# Tuning an antibody Fv against a DUF2564 family protein

The target is a DUF2564 family protein from Bacillaceae. Its binding site is a mostly helical surface with some adjoining loop residues.

Target sequence: MTRPSEERYGYNELKQVEMAIKSAEHMVGQATRSMDEGQLQAATQALEDAKKQYYDAFSHQTGVDQAFFEFSSELIDKLSHQLDEARD

Starting Fv: VH: EVQLVESGGGLVQPGGSLRLSCAASGFKISRYRIHWVRQAPGKGLEWVAEFFHLFDERYYADSVKGRFTISADTSKNTAYLQMNSLRAEDTAVYYCARLPNKDIPPDNPNNKSYWGQGTLVTVSS VL: DIQMTQSPSSLSASVGDRVTITCRASQSIDDYLAWYQQKPGKAPKLLIYSASSLESGVPSRFSGSRSGTDFTLTISSLQPEDFATYYCQQYYETPYTFGQGTKVEIK

Predicted structure:
């Protein structure tokens, strides 16, 4: 959808959230395989950035795409648990 | 459609422990700030605690800090309030709630407010 | 912590009266102020959020306003079903403190 600035929180914002979560998923996977502290810290930061983008999109949406937000929150939860287990 | 149901209240001796549950339906608790608010018999409302699962953020009123712990099990869509070292002044009806949130615009349907029915905790010798 | 000073603690009024309840914050809270109605034996019900925005399903006789750190809930024409206790709450920062409440009795 190509619209004025008030549509910046629409489909393109959701795509950016999806990509941030995918990036975090990649970094979590690498960090938990290597168990390198530097990689674990980078994955933690990537996941935190994905959470911020997710919440930004969630707070700007007016109830559309509930399935996307449900799926995205479940994936974020999964990645959070993986990092928690790796750092214990 | 959205519903919050508290459970786990009861009679407990001073110094005892109790865990309250807040079962949610119609929304995922991981995406919302979940609050506990209490009301002593014949008294006003007192905010107790907030949990935001997404960021693993927990906040407590000073009156309960160190004694109460808020948590959630997202697979059961349920929040919990673990209450330890209970005192007589903790006697109250405990509500779980979604409250107005400054992060979400007022016209956003995700910013609707909901309260449970409450569960009574009595701390008495 | 932000103190919320609510007044009066109680009032009696007749059906049709204009009722005002005030709440003062001990510091700036912008518009992050909510008003609730609570009837005996029931959970609180949100009336007003963002200082002046009416929650859906709430009668238009309820309104909220702000002047600096002073907030007002107004019932323009009191109805018998408005017998309740009213609370303000700030949600600017934790702890999200409530006012002490105002009991409204119908004469």
């Amino acid at each position: 959808m190509t619209r004025p600035s008030e549509e910046r929180y629409g489909y393109n914002e959701l795509k950016q959230v999806e990509m941030a979560i995918k990036s975090a998923e990649h970094m979590v996977g690498q960090a938990t395989r290597s168990m390198d502290e530097g990689q674990l810290q980078a994955a933690t930061q990537a996941l935190e950035d994905a959470k911020k983008q997710y919440y930004d999109a969630f707070s700007h949406q007016t109830g559309v795409d509930q399935a996307f937000f449900e799926f995205s929150s479940e994936l974020i939860d999964k990645l959070s648990h993986q990092l928690d287990e790796a750092r214990d | 459609e959205v519903q919050l149901v508290e459970s786990g209240g009861g009679l407990v001796q001073p110094g005892g422990s109790l865990r309250l549950s807040c079962a949610a339906s119609g929304f995922k608790i991981s995406r919302y700030r979940i609050h506990w608010v209490r009301q002593a018999p014949g008294k006003g409302l007192e905010w107790v605690a907030e949990f935001f699962h997404l960021f693993d953020e927990r906040y407590y009123a000073d009156s309960v800090k160190g004694r109460f712990t808020i948590s959630a099990d997202t697979s059961k869509n349920t929040a919990y309030l673990q209450m330890n070292s209970l005192r007589a002044e903790d006697t109250a009806v405990y509500y779980c709630a979604r409250l107005p949130n400054k992060d979400i615009p007022p016209d956003n349907p995700n910013n609707k407010s909901y309260w449970g029915q409450g569960t009574l905790v009595t701390v008495s010798s | 912590d932000i103190q919320m000073t609510q007044s009066p603690s109680s009032l009696s009024a007749s059906v049709g009266d204009r009722v005002t309840i005030t709440c003062r914050a001990s510091q700036s809270i912008d518009d992050y102020l909510a008003w609730y109605q609570q009837k005996p034996g029931k959970a609180p019900k949100l009336l007003i959020y963002s200082a002046s925005s009416l929650e859906s399903g709430v009668p238009s006789r309820f309104s909220g306003s702000r002047s600096g750190t002073d907030f007002t809930l107004t019932i323009s024409s009191l109805q018998p079903e408005d017998f309740a206790t009213y609370y303000c709450q700030q949600y600017y920062e934790t702890p999200y403190t409530f006012g002490q409440g105002t009991k409204v009795e119908i004469k």

Residues are numbered sequentially along each chain, not by an antibody scheme. At the start, the heavy chain makes the contacts, with none from the light chain. CDR-H1 lies against target Y54, F58 and the stretch around E70, CDR-H2 covers target K51, Y55 and D77, and CDR-H3 reaches from target Y55 to T62.

All structures and outcomes here come from computational prediction, not from laboratory measurement.

## 1. Heavy N108M

With heavy N108M in place, the target is predicted to be engaged worse than by the starting design. In CDR-H3, N108 hydrogen-bonds to the backbone of target S59 and Q61. Methionine lacks the amide for such bonds, a likely cause, though the variant cannot be placed reliably. The starting design remains the running best.

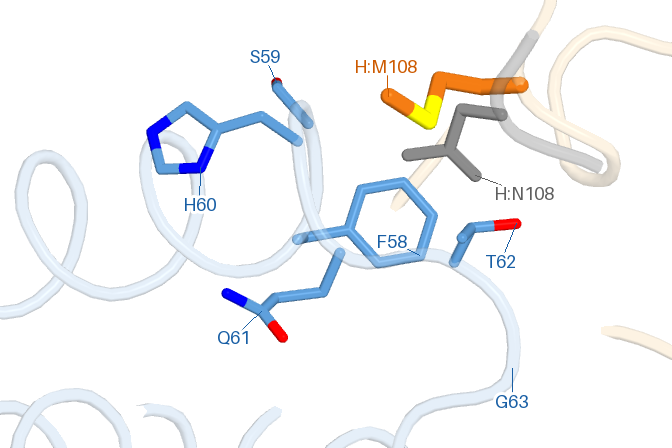
Heavy N108M near target S59, Q61 and T62, with the old side chain gray, the new one orange and target residues blue. Only one of the repeated predictions is pictured each time, with dashes for its possible hydrogen bonds; only those that persist from model to model count as bonds in the text.

## 2. Heavy P105S

When heavy P105S is introduced, predicted binding is improved. This CDR-H3 proline only grazes target S59, whereas serine bonds to the S59 backbone through both its main chain and its side chain. Unlike proline, serine offers a backbone NH and a hydroxyl, which plausibly explains the gain.

Elsewhere, heavy N108 gains a bond to the target F58 backbone, and heavy S30 replaces H53 in bonding to target D77. Heavy R31 and L54 lose contact with target F58 and I76, respectively. P105S is carried forward.

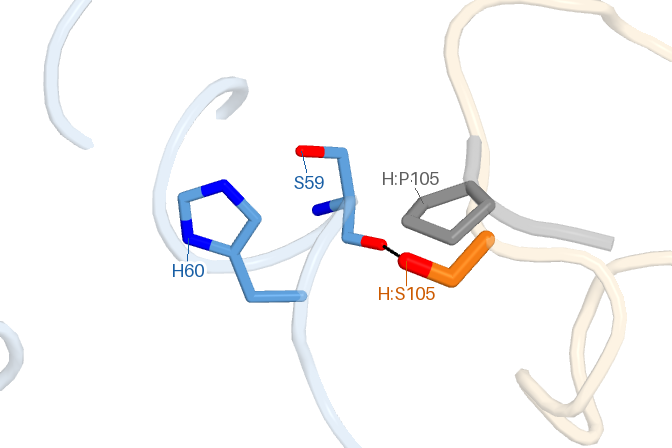
Heavy P105S beside target S59 and H60.

## 3. Heavy R33S/D103E

As far as modelled binding goes, heavy R33S/D103E is detrimental. R33 in CDR-H1 brushes target Y55, and serine makes no lasting contact. D103 in CDR-H3 hydrogen-bonds to that tyrosine and rests against it, while glutamate here only skims target Y55 and S59. A looser hold on the tyrosine may be the cost, but neither mutation can be blamed alone. The pair is dropped.

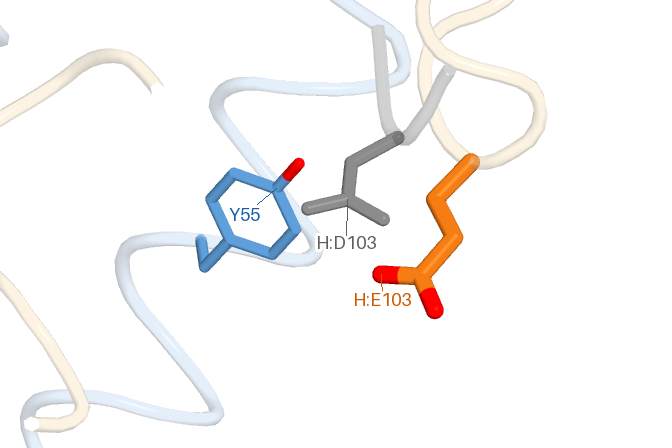
Heavy D103E beside target Y55.

## 4. Heavy F52M

For the heavy F52M variant, the predicted affinity declines. Both side chains lie against target Y55 from CDR-H2, but the bond between heavy S30 and target D77 disappears. Flexible, unbranched methionine may give the tyrosine a less well-defined surface to rest on. F52 stays.

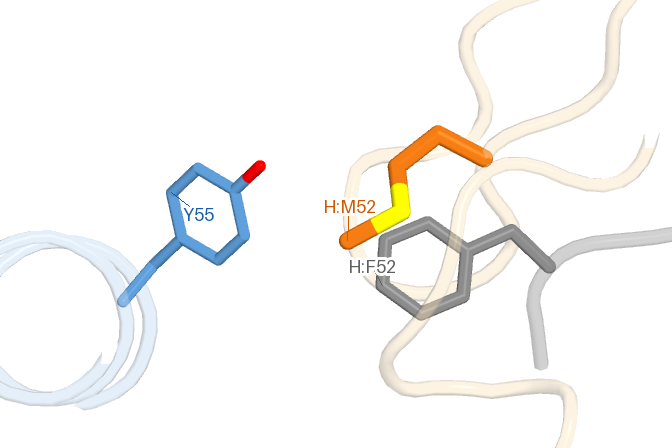
Heavy F52M next to target Y55.

## 5. Heavy N108K/N110R

With heavy N108K/N110R in place, the target is expected to be engaged far worse than by the running best. In CDR-H3, N108 bonds to the backbone of target F58 and S59, while heavy N110 touches target F58 and bonds to Q66. No dependable binding arrangement emerges for the variant. Two long, positive side chains probably fit poorly where short amides sat, and both are discarded.

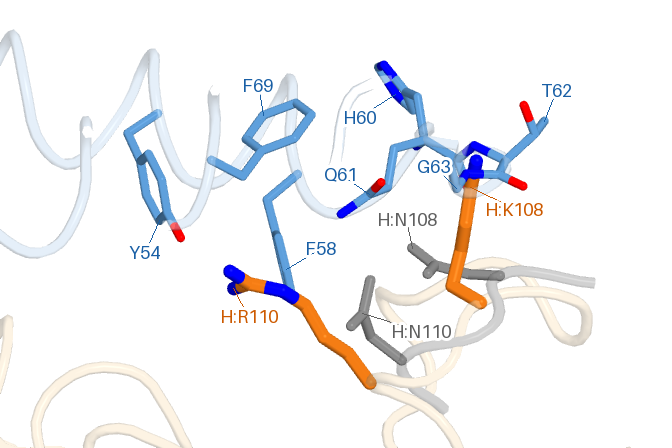
Heavy N108K/N110R laid onto the earlier design's pose, near target F58, Q61 and T62.

## 6. Heavy F52A/D103Q

When heavy F52A/D103Q enters the running best, computed binding is greatly weakened. Both original residues contact target Y55. Alanine removes most of a hydrophobic surface, and glutamine replaces a hydrogen-bonding carboxylate with a longer, neutral amide. Disturbing two partners of one tyrosine may be too much, although the modelled complex is too uncertain to show it. Neither mutation is kept.

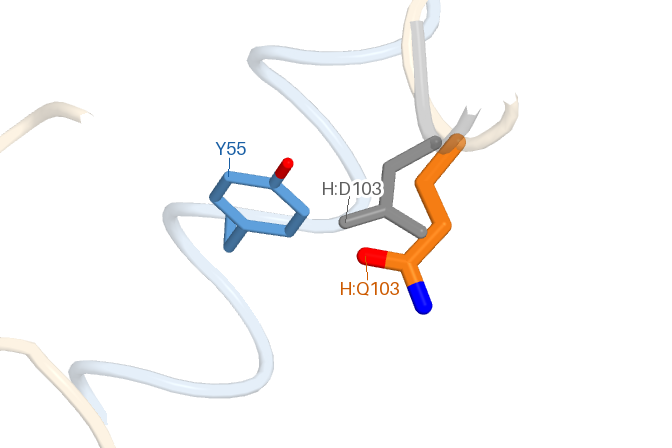
Heavy D103Q beside target Y55.

## 7. Heavy L54V

For predicted binding, heavy L54V is strongly detrimental. This CDR-H2 leucine nestles against target K51 and Y55 and makes a backbone hydrogen bond with K51. Valine is also hydrophobic, but it is shorter and branches nearer the backbone, so it may fall short or strain the loop. Its contacts cannot be assigned with confidence, and leucine stays.

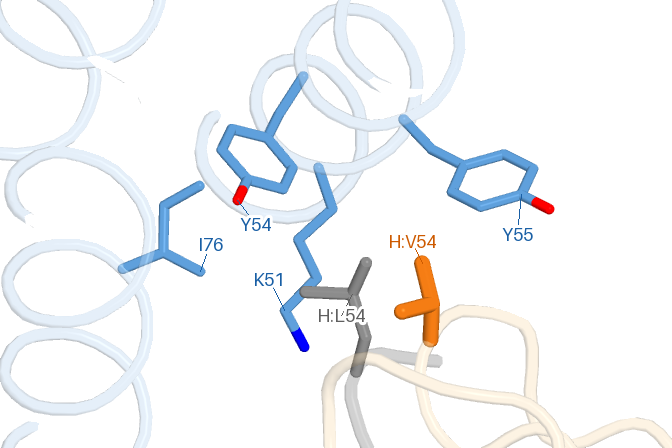
Heavy L54V among target K51, Y54, Y55 and I76.

## 8. Heavy F55D

For the heavy F55D variant, the computed affinity falls sharply. The CDR-H2 phenylalanine lies across target K51, K52 and Y55. An aspartate might seem suited to two lysines, yet the variant finds no convincing placement. Lysines also have long hydrocarbon stems, and covering these and the tyrosine probably matters more than matching charge. Heavy F55 is retained.

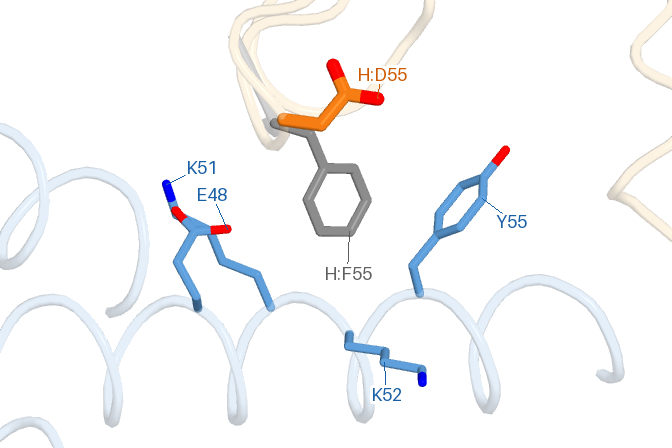
Heavy F55D laid onto the earlier design's pose, with target E48, K51, K52 and Y55.

## 9. Heavy R31S/D103E

With heavy R31S/D103E in place, the target is predicted to be engaged far better than by the running best. R31 in CDR-H1 touches and bonds to target S73. Serine instead hydrogen-bonds to target Y54 and fits against Y54 and F58. Heavy E103 keeps the bond and packing that aspartate has with target Y55. Heavy framework residue T74 now touches and bonds to target D77, taking over from heavy S30.

A small residue may let CDR-H1 settle closer to the aromatic patch, but neither mutation is tested alone. D103E also appears in the unfavorable variant 3, so the accompanying mutation matters. Both mutations join P105S in the running best.

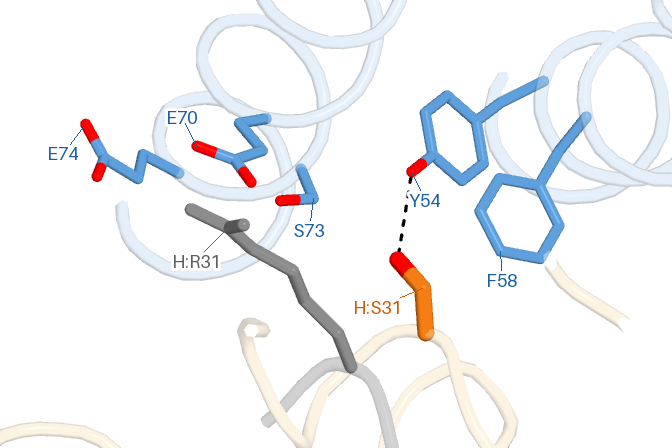
Heavy R31S with target Y54, F58 and S73.

## 10. Heavy I104S

When heavy I104S is introduced, modelled binding is weakened. The CDR-H3 isoleucine presses against target S59, which serine hardly reaches, and heavy N101 loses its hydrogen bond to target Y55. The larger side chain may both fill space and brace the loop. I104 stays.

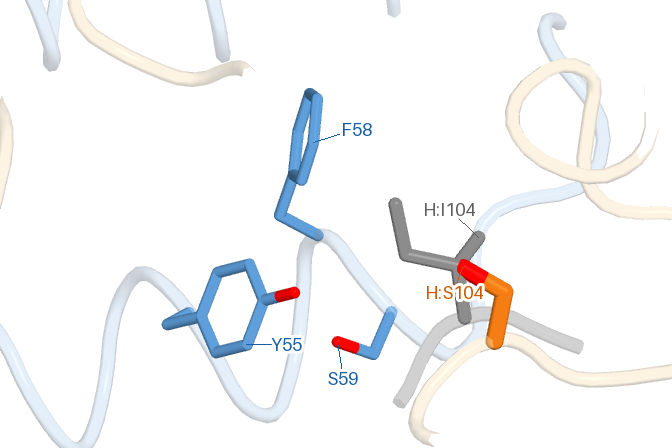
Heavy I104S near target Y55, F58 and S59.

## 11. Heavy L54E/S105T

As far as predicted binding goes, heavy L54E/S105T is highly detrimental. Glutamate puts a charge where leucine meets target K51, Y54 and Y55. Threonine keeps a hydroxyl but adds a methyl where serine bonds to the target S59 backbone. Either could disrupt the fit, and without a trustworthy structure or single mutations their effects stay entangled. The pair is set aside.

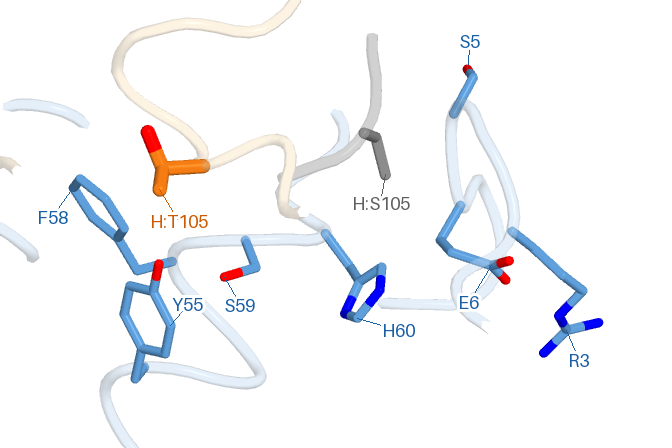
Heavy S105T laid onto the earlier design's pose, near target F58, S59 and H60.

## 12. Heavy F52L

For the heavy F52L variant, the predicted affinity holds steady. Leucine contacts target Y55 as phenylalanine does, so an aromatic ring appears dispensable. Branched leucine may present a firmer surface than methionine, though the contacts do not distinguish them. With no clear gain, the running best keeps F52.

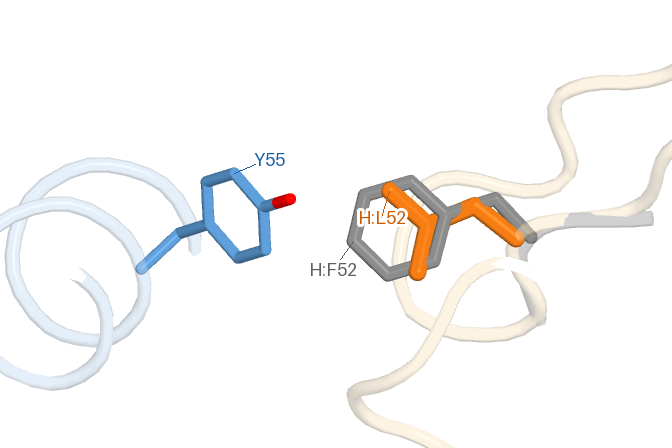
Heavy F52L next to target Y55.

## 13. Heavy F55W/I104T

With heavy F55W/I104T in place, modelled engagement is far worse than for the running best. Tryptophan enlarges the ring that covers target K51, K52 and Y55, while threonine puts a smaller, polar group beside target S59. Crowding, lost packing or both could be responsible, but the variant's position on the target is unresolved. Neither mutation is adopted.

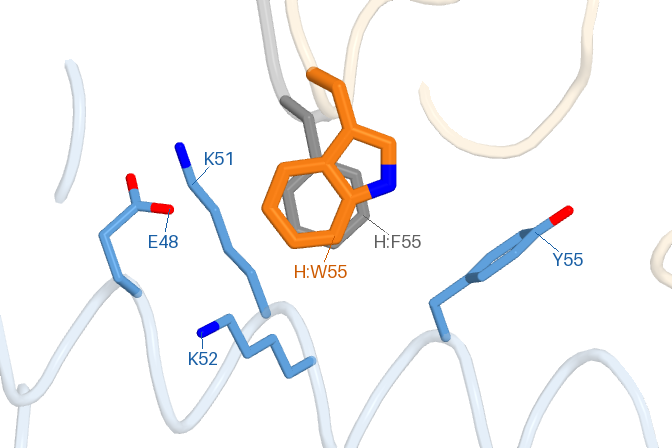
Heavy F55W with target E48, K51, K52 and Y55.

## 14. Heavy K28E

When heavy K28E is introduced, predicted binding is much weakened. The CDR-H1 lysine leans on target E70 and forms a salt bridge with E74. Glutamate places a negative charge beside target E74, probably turning attraction into repulsion. A bond gained between heavy N110 and target Q66 does not compensate, and the lysine stays.

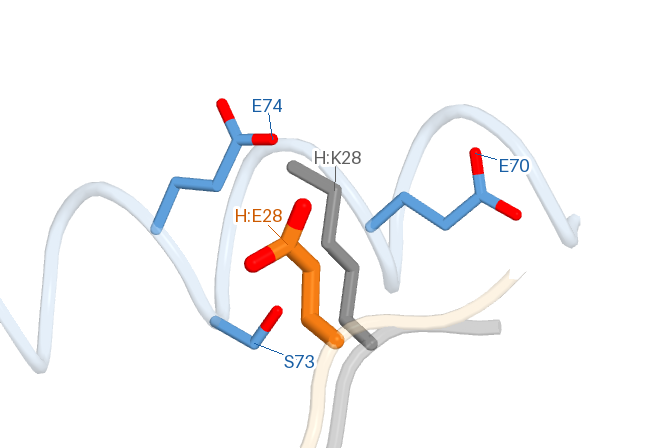
Heavy K28E near target E70, S73 and E74.

## 15. Heavy Y32D/N110D

For computed binding, heavy Y32D/N110D is severely detrimental. Y32 in CDR-H1 and N110 in CDR-H3 both rest on target F58. Two carboxylates would likely be costly to bury against this nonpolar ring, though no reliable complex is available to confirm it. The running best is unchanged.

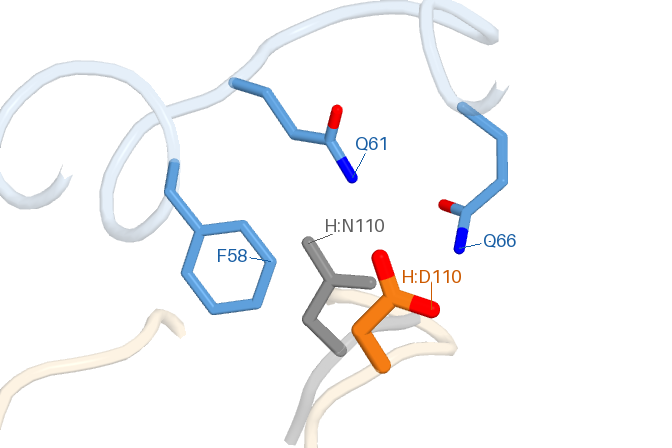
Heavy N110D laid onto the earlier design's pose, with target F58, Q61 and Q66.

## The best design and what the target wants

The best design is variant 9, which carries heavy R31S/D103E/P105S. It is predicted to bind far better than the start, and its interface is modelled with confidence.

Final Fv: VH: EVQLVESGGGLVQPGGSLRLSCAASGFKISSYRIHWVRQAPGKGLEWVAEFFHLFDERYYADSVKGRFTISADTSKNTAYLQMNSLRAEDTAVYYCARLPNKEISPDNPNNKSYWGQGTLVTVSS VL: DIQMTQSPSSLSASVGDRVTITCRASQSIDDYLAWYQQKPGKAPKLLIYSASSLESGVPSRFSGSRSGTDFTLTISSLQPEDFATYYCQQYYETPYTFGQGTKVEIK

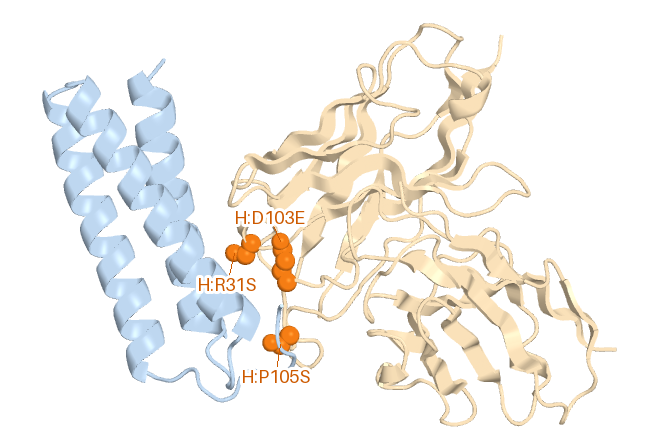
The whole final complex, with the target pale blue, the binder pale orange and the side chains that differ from the start as orange spheres.

The predictions favor well-fitted hydrophobic cover over target K51, Y54 and Y55: leucine at heavy 54, phenylalanine at heavy 55, and phenylalanine or leucine at heavy 52. Small, polar heavy S31 and acidic E103, favored as a pair, hydrogen-bond to the two target tyrosines.

Around target F58 and S59, they favor compact backbone-bonding residues, heavy S105 and N108, supported by packing from heavy I104, Y32 and N110. Near target E74, they favor the positive charge of heavy K28.

The modelled results argue against an acid at heavy 28 or 55, smaller side chains at heavy 54 or 104, and methionine at heavy 52 or 108. New charges around target F58 also look unfavorable, although that evidence comes only from paired mutations.